Researcher: This site on bacterial elongation factor P mixes aromatic and aliphatic side chains with acidic ones, largely on β-strands. How does a nanobody cover the greasy parts while satisfying the polar groups between them?

The target sequence: MASFTDQIKKDMYIKIDGSVYLVTDRRYKTQGRQGGLIIFGAKNIETGQLINQTVKAGTKFEEVETSYSEMQYLYVDGESAYFMNTSTYETIPVNLEMIGDYAQYLKEGDKYLVMFYEGKPVNLRKNSTVELKVVESVDAVKGDTANSATKIVTTETGYKVKVPLFIKQGDVLVINTETGEYSGRA

The starting nanobody: QVQLQESGGGLVQPGGSLRLSCAASGSTSGIKAMGWYRQDPGKGRELVALIKNDGSTHYAGSVKGRFTISRDNAKNTVYLEMSSLKPEDTAVYYCNAEVKLNEYSSKLFWGQGTQVTVSS

In silico complex, binder last:
């Protein structure tokens, strides 16, 4: 598939010199009558190497297609999270560096869309929100918090998050996965 | 291919204990890890515990501190000591063996499953 560089956006997968990269950030810079520049960062999906590129807007680039397979999350070990195809029982690792902070939201036994490129598992499809149950609440001490209206709770994955005081053990939280912040009660 | 035989399931009261065992036979030379998963109706199989060839272990958070996995390498047998059992532990428990498939993937092979029921 051929696309133009002014279409490059964060979270797009693109090919540069035979390697596939995940675009991490992007900005546009005007050059007057010469048109614009697309300045972007990207991460190599196999090595994790970060690069910065500057390209002229309106030129061709190669966008890659990825495929997804629904797989069951098993556990983390070393540098990888392990997933199982529930039909074949084949297990595969997905690099934790590519999953990033999203790994803190993964529930063992739940299904996730694993992204593949050329038959290799490279990342997960990441949702903008997740639901996590509170398993442990730490009481706020009166007078010790600047906002006194919040406390920190531990969720079922071990992720700790600041929430309103009315939240209690057993509640299901909606978490914004980009900020890591409480967005509501489910 | 590898064959797995579980034993030790049954009915127990809350707070009780059970010991599961699982013997591997057949093509056992490629086994990298053995362990237990459990399955509730309507859900996928959930990892409970595993033990690798080097003796390292992993436990699901819901069972840590209550269950202990161990292995007798000479017999290719893995054990799950379950204590302080709760109604939430009720499930079919499957022994599994992880066998290397290629350079970066493995395949899980399963026993027939054994029912564990925790009920008063």
């Amino acid at each position: 598939m051929a696309s133009f560089t002014d279409q490059i956006k964060k979270d797009m997968y693109i090919k540069i010199d035979g390697s596939v990269y995940l675009v991490t950030d992007r900005r546009y810079k005007t050059q007057g009558r010469q048109g614009g520049l697309i300045i972007f960062g990207a991460k190599n999906i196999e090595t994790g190497q970060l690069i910065n590129q500057t390209v002229k807007a309106g030129t061709k680039f190669e966008e890659v297609e990825t495929s997804y397979s629904e797989m069951q999350y098993l556990y983390v070990d070393g540098e990888s999270a392990y997933f199982m195809n529930t039909s074949t029982y084949e297990t595969i690792p997905v690099n934790l560096e590519m999953i990033g902070d999203y790994a803190q939201y993964l529930k063992e036994g739940d299904k996730y869309l694993v992204m593949f490129y050329e038959g290799k598992p490279v990342n997960l499809r990441k949702n903008s929100t997740v639901e996590l149950k509170v398993v442990e609440s730490v009481d706020a001490v009166k007078g010790d918090t600047a906002n006194s209206a919040t406390k920190i709770v531990t969720t079922e994955t071990g992720y700790k998050v600041k929430v309103p005081l009315f939240i209690k053990q057993g509640d299901v939280l909606v978490i914004n996965t980009e900020t890591g912040e409480y967005s509501g009660r489910a | 291919q590898v064959q797995l035989q579980e034993s030790g399931g049954g009915l127990v009261q809350p707070g009780g204990s059970l010991r599961l065992s699982c013997a591997a036979s057949g093509s056992t030379s490629g086994i990298k890890a053995m362990g237990w998963y459990r399955q509730d109706p309507g859900k996928g199989r959930e990892l409970v515990a595993l033990i690798k060839n080097d003796g390292s272990t992993h436990y699901a958070g819901s069972v840590k501190g209550r269950f202990t996995i161990s292995r007798d390498n000479a017999k290719n047998t893995v054990y799950l000591e379950m204590s302080s059992l709760k109604p939430e532990d009720t499930a079919v428990y499957y022994c599994n063996a992880e066998v290397k498939l290629n350079e970066y993937s493995s395949k899980l092979f399963w026993g027939q499953g054994t029912q564990v029921t925790v009920s008063s």

Modeller: Every structure and effect here is a prediction, and none rests on binding measurements. Numbering is sequential along each chain, without an antibody scheme. Initially, the binder's framework and CDR2 lie around target Leu74 and Tyr75, while CDR3 runs along target Tyr89 to Thr91. Each design is compared with the baseline, the best so far.

Researcher: Take E98N with S106G in the binder's CDR3. Glu98 grazes target Tyr75 and Thr91, and Ser106 hydrogen-bonds through the backbone to Thr91.

Modeller: Predicted affinity falls sharply, and the binder has no reliable placement. Losing a charge or loosening the loop could be responsible, but the two substitutions cannot be separated.

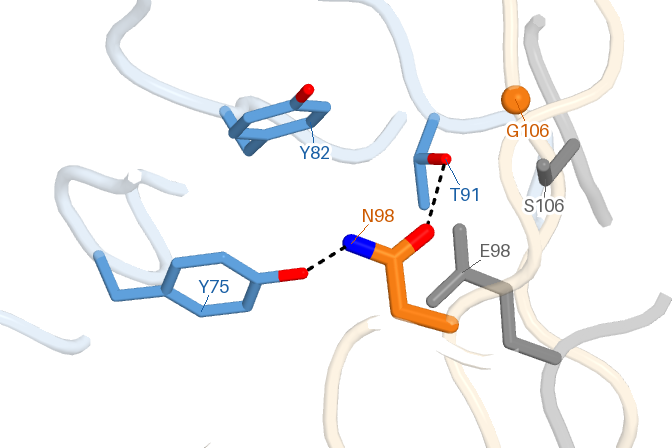
S106G and E98N near target Tyr75, Tyr82 and Thr91, with old side chains gray, new ones orange and target residues blue. These views use one predicted model apiece and draw its polar contacts as dashes; the discussion ignores those that don't recur across predictions.

Researcher: What about K52R, K107Q and L108Y? Binder Lys52 forms a salt bridge with target Asp77, and Lys107 brushes target Thr88, Tyr89 and Glu90. Binder Leu108 rests against target Met84 and Thr91 and pairs its backbone with Tyr89.

Modeller: The combination is predicted to be strongly deleterious, leaving the binding mode uncertain. Arginine keeps the charge, while tyrosine might overfill the leucine's space, though any of the three could contribute.

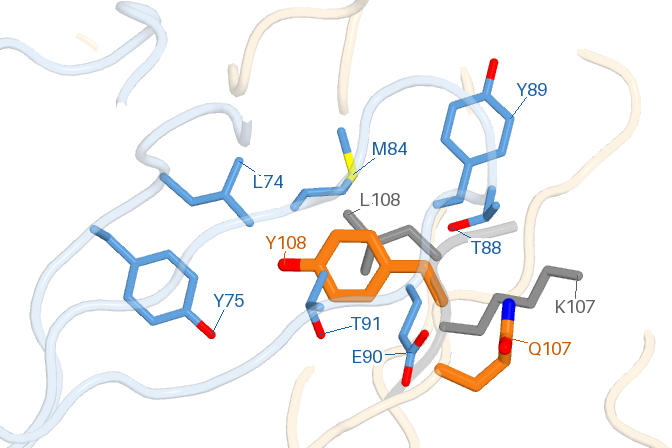
L108Y and K107Q, with target Met84, Thr88, Tyr89, Glu90 and Thr91.

Researcher: And H58N with N102K? In CDR2, His58 lies against target Tyr75 and hydrogen-bonds to target Glu108. In CDR3, Asn102 only skims target Glu90.

Modeller: Predicted affinity is lower, and the new contacts cannot be trusted. Asparagine may cover Tyr75 less well than a histidine ring. A lysine near Glu90 sounds attractive, but this pair shows no net benefit.

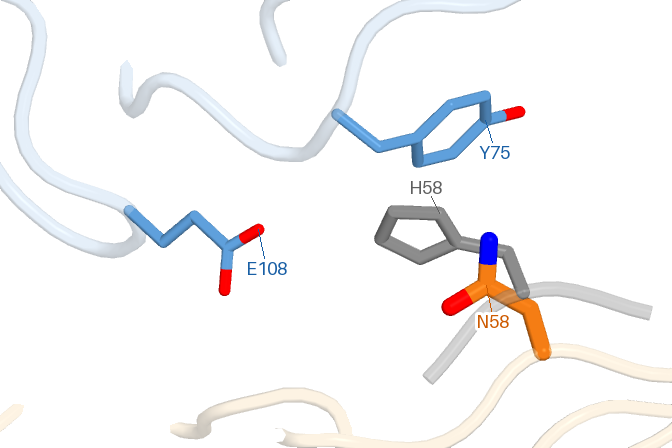
H58N beside target Tyr75 and Glu108.

Researcher: Consider E98D, Y104W and S106T. Binder Glu98 lightly touches target Tyr75 and Thr91, Tyr104 is at the fringe of target Ile92, Pro93 and Lys120, and Ser106 has its backbone bonds to Thr91.

Modeller: Predicted affinity rises, and this design becomes the baseline. Trp104 settles against target Lys120 and Pro121, Thr106 keeps the backbone pairing with Thr91, and Asp98 just reaches Thr91. Binder Lys52 also gains contact with target Tyr75. The broad indole plausibly suits the proline ring and the lysine's hydrocarbon stem, although this design alone cannot assign credit.

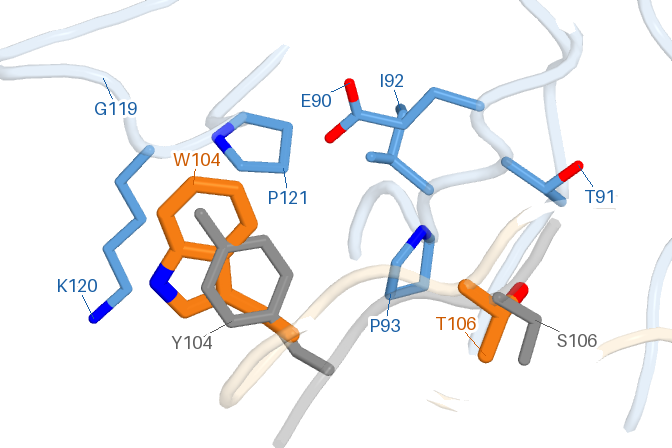
Y104W and S106T, with target Glu90, Thr91, Ile92, Pro93, Lys120 and Pro121.

Researcher: How do T106Y and K107W fare? Binder Thr106 pairs with the backbone of target Thr91, and Lys107 has only glancing contact with target Thr88 to Glu90.

Modeller: Predicted affinity is far lower, with no dependable model of the complex. Adjacent large rings may be hard to fit where the two backbones come close.

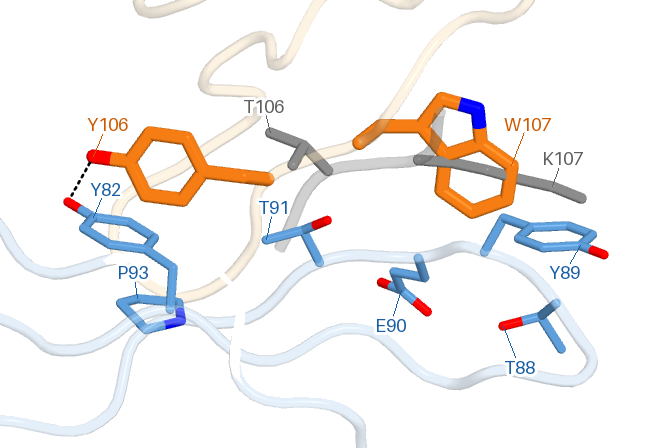
T106Y and K107W, with target Tyr82, Thr88 to Thr91, and Pro93.

Researcher: What does W104N do alone? Binder Trp104 sits against target Lys120 and Pro121.

Modeller: It is predicted to be highly deleterious, and the binder's position becomes unclear. Since nothing else changes, this position matters in its own right. A small amide probably cannot replace the nonpolar surface of an aromatic ring.

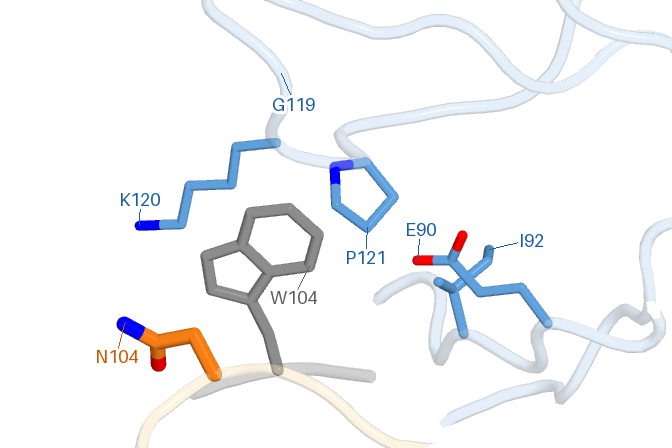
W104N laid onto the earlier design's pose, with target Gly119, Lys120 and Pro121.

Researcher: And K107L alone? Binder Lys107 makes only marginal contact with target Thr88, Tyr89 and Glu90.

Modeller: This substitution is predicted to be beneficial, and it joins the baseline. Leu107 nestles against target Tyr89 and Glu90. The lysine forms no salt bridge with that glutamate, so a compact nonpolar group seems to make better use of the ring and the glutamate's methylenes.

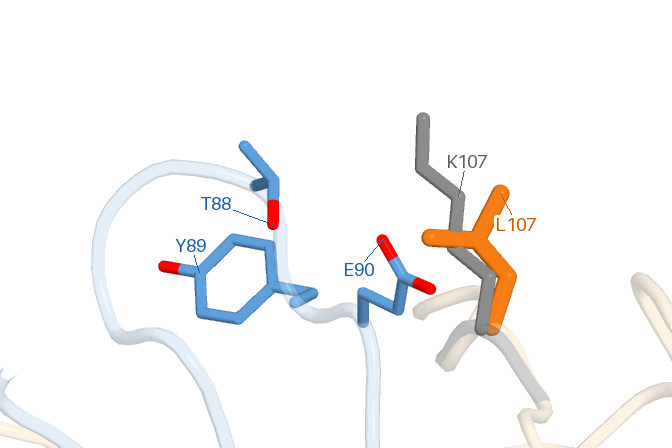
K107L beside target Thr88, Tyr89 and Glu90.

Researcher: What of N102Y with W104S? Binder Asn102 is on the edge of target Glu90, while Trp104 covers target Lys120 and Pro121.

Modeller: Predicted affinity falls steeply, and no credible arrangement emerges. Serine, like asparagine, removes the ring at 104, which is probably enough to explain the loss. Tyr102 cannot be judged separately.

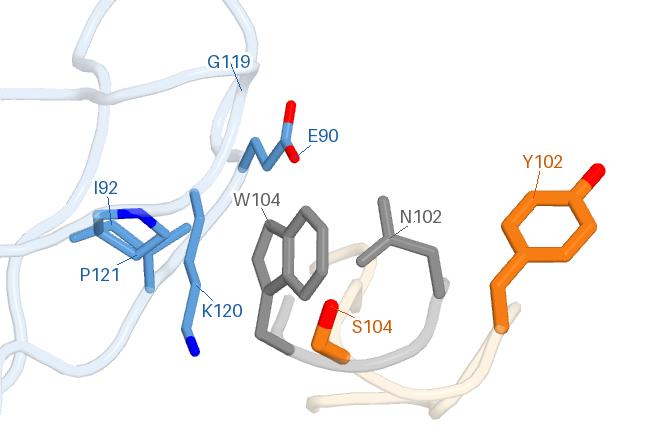
W104S and N102Y laid onto the earlier design's pose, with target Glu90, Ile92, Lys120 and Pro121.

Researcher: Take T106N by itself. Binder Thr106 holds a main-chain hydrogen bond with target Thr91.

Modeller: Predicted affinity is much lower, and the docking is unresolved. Asparagine could make the same backbone bond in principle, so the old contact does not explain this. Its longer side chain may crowd the pairing or favor another loop shape.

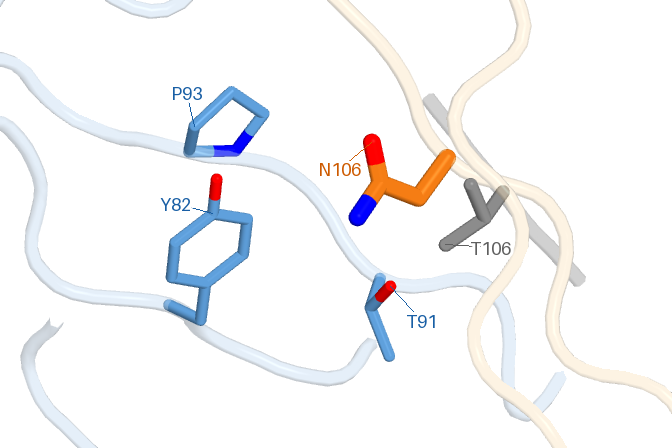
T106N with target Tyr82, Thr91 and Pro93.

Researcher: How about D98L and L108F? Binder Asp98 grazes target Thr91. Binder Leu108 leans on target Met84 and pairs with the backbone of Tyr89.

Modeller: Together they are predicted to be severely deleterious, with no trustworthy contacts to inspect. Phenylalanine may be too bulky at 108, as suspected for tyrosine, but losing the carboxylate at 98 is also a candidate.

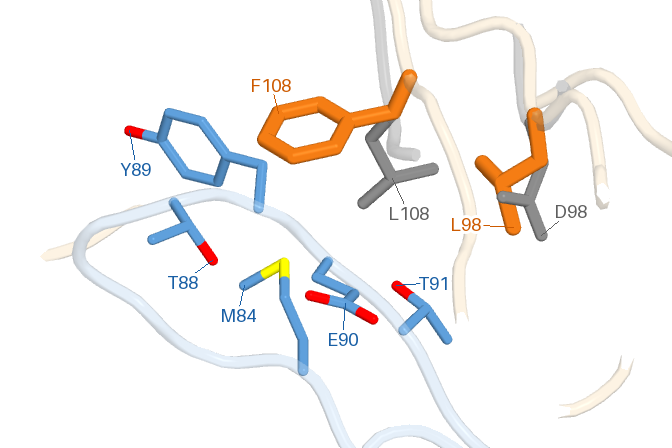
L108F and D98L laid onto the earlier design's pose, with target Met84, Tyr89 and Thr91.

Researcher: In CDR2, what happens with L50M? Binder Leu50 lies against target Tyr75.

Modeller: Predicted affinity falls. Met50 still meets Tyr75, so the contacts offer no clear explanation. Branched leucine may fit the ring more snugly than flexible methionine.

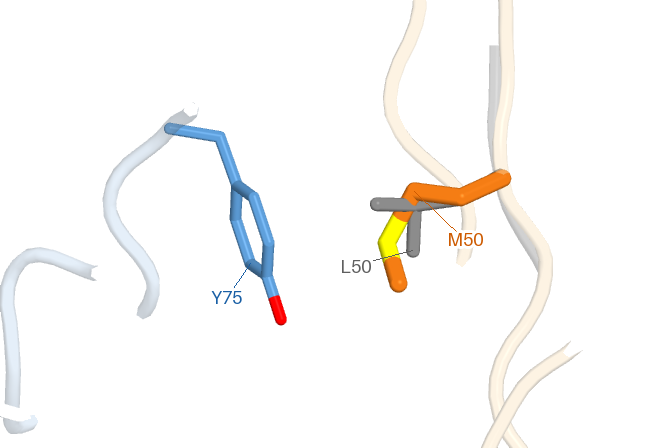
L50M beside target Tyr75.

Researcher: Consider L101R and T106R. Binder Leu101 rests on target Glu90, and Thr106 is backbone-bonded to target Thr91.

Modeller: Predicted affinity is far lower, and the complex is poorly defined. Added positive charge is no guarantee of a gain beside a glutamate. A long side chain at 106 may disrupt the pairing, whatever Arg101 does.

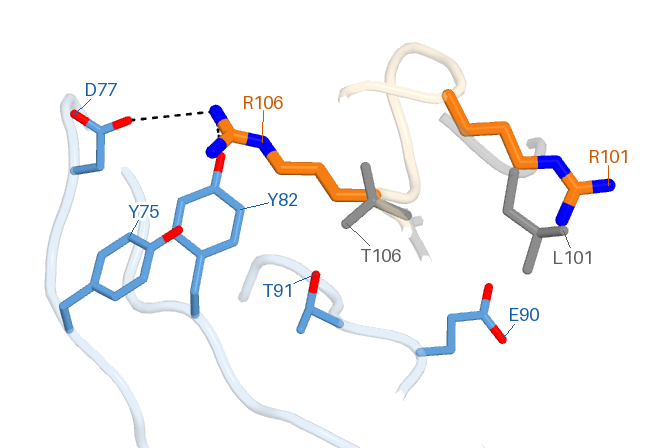
T106R and L101R, with target Tyr75, Asp77, Tyr82, Glu90 and Thr91.

Researcher: And D98P, T106S and L107Q? Binder Asp98 skims target Thr91, Thr106 pairs with that residue's backbone, and Leu107 contacts target Tyr89 and Glu90.

Modeller: The set is predicted to be strongly deleterious, without a convincing bound structure. Serine already occupies 106 in the starting design, so suspicion falls more on proline constraining the loop or glutamine replacing a nonpolar contact.

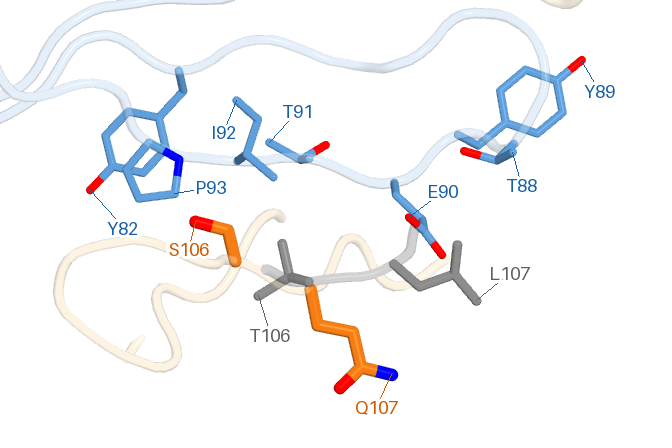
T106S and L107Q, with target Tyr82 and Thr88 to Pro93.

Researcher: What does L107N do on its own? Binder Leu107 lies across target Tyr89 and Glu90.

Modeller: Predicted affinity falls a long way, and the binder has no settled position. Asparagine is roughly leucine's shape but polar, which suggests that nonpolar character matters here.

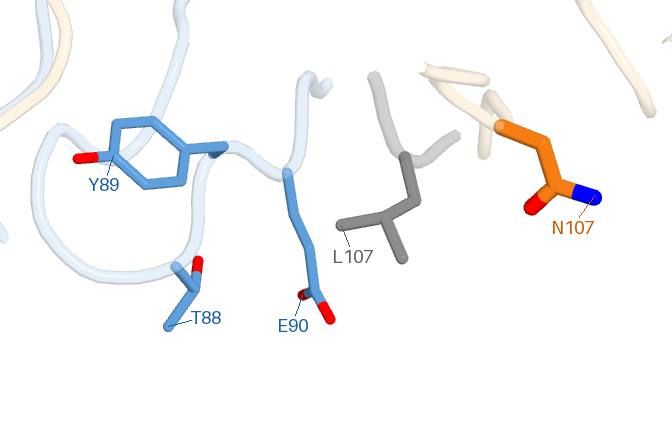
L107N beside target Thr88, Tyr89 and Glu90.

Researcher: Take K52P, D98N and L108F. Binder Lys52 touches target Tyr75 and forms a salt bridge with Asp77, while Asp98 brushes target Thr91. Binder Leu108 meets target Met84 and the Tyr89 backbone.

Modeller: Predicted affinity is much lower, and the interface cannot be read reliably. Proline cannot make the salt bridge and may distort CDR2. Asn98 and Phe108 each appear in earlier unfavorable designs, so blame remains open.

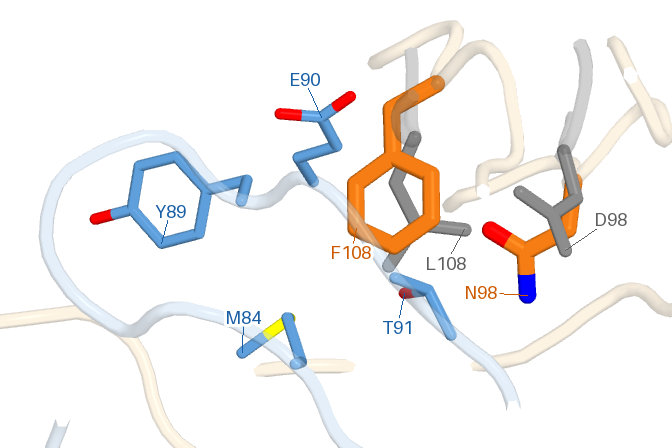
L108F and D98N, with target Met84, Tyr89, Glu90 and Thr91.

Researcher: What about L101Y with T106G? Binder Leu101 sits against target Glu90, and Thr106 pairs with the backbone of target Thr91.

Modeller: Predicted affinity is higher, making this the baseline. Tyr101 keeps the contact with Glu90, and Gly106 retains the pairing while adding backbone hydrogen bonding to Thr91. Binder Leu107 loses its contact with target Tyr89. Glycine may allow a closer approach, or tyrosine may cover Glu90 better. Gly106 also appears in the unfavorable design with E98N, so either Asn98 causes that loss or glycine depends on its surroundings.

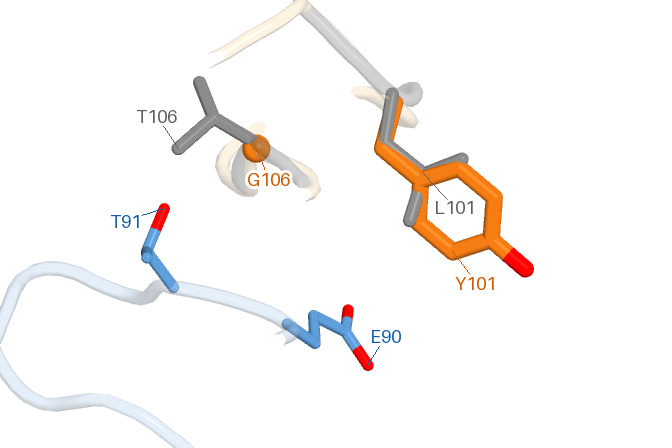
T106G and L101Y beside target Glu90 and Thr91.

Researcher: Which design is best overall?

Modeller: That one, carrying E98D, L101Y, Y104W, S106G and K107L relative to the start. Its predicted affinity is far higher than the starting nanobody's, though confidence in the modelled interface is only moderate.

The final sequence: QVQLQESGGGLVQPGGSLRLSCAASGSTSGIKAMGWYRQDPGKGRELVALIKNDGSTHYAGSVKGRFTISRDNAKNTVYLEMSSLKPEDTAVYYCNADVKYNEWSGLLFWGQGTQVTVSS

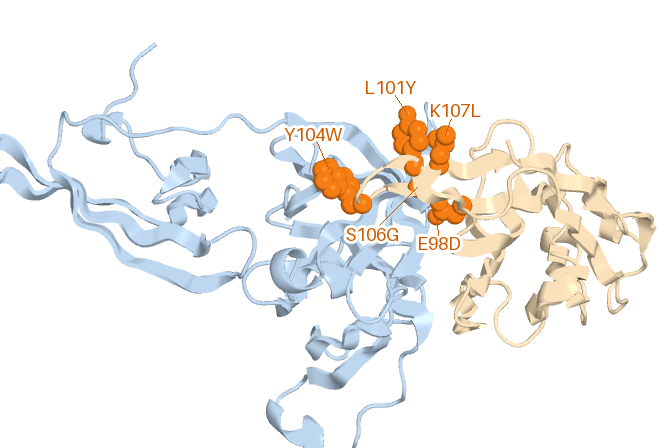
The whole final complex, with the target pale blue, the binder pale orange and side chains that differ from the start as orange spheres.

Researcher: So what does this target want from a binder?

Modeller: The predictions favor a CDR3 that pairs with the target's Tyr89 to Thr91 strand through binder positions 106 and 108. Position 106 suits a small residue, with glycine in the best design, while Leu108 covers target Met84 and Thr91. The clearest side-chain preferences are a large aromatic at 104, with tryptophan against target Gly119 to Pro121, and leucine at 107, against Glu90.

Around these, binder Tyr101, Asn102 and Ser105 also engage target Glu90, Asp98 hydrogen-bonds to Thr91, and framework Trp110 lies on Tyr89. Binder Tyr37, Leu47, Leu50 and His58 cover the target's Leu74 and Tyr75 patch, and Lys52 supplies a positive charge for Asp77.

Single substitutions argue against asparagine at 104, 106 or 107, and against methionine at 50. More tentatively, because the evidence comes from combined changes, the predictions disfavor bulky residues at 106, aromatic rings at 108 and loss of the acid at 98.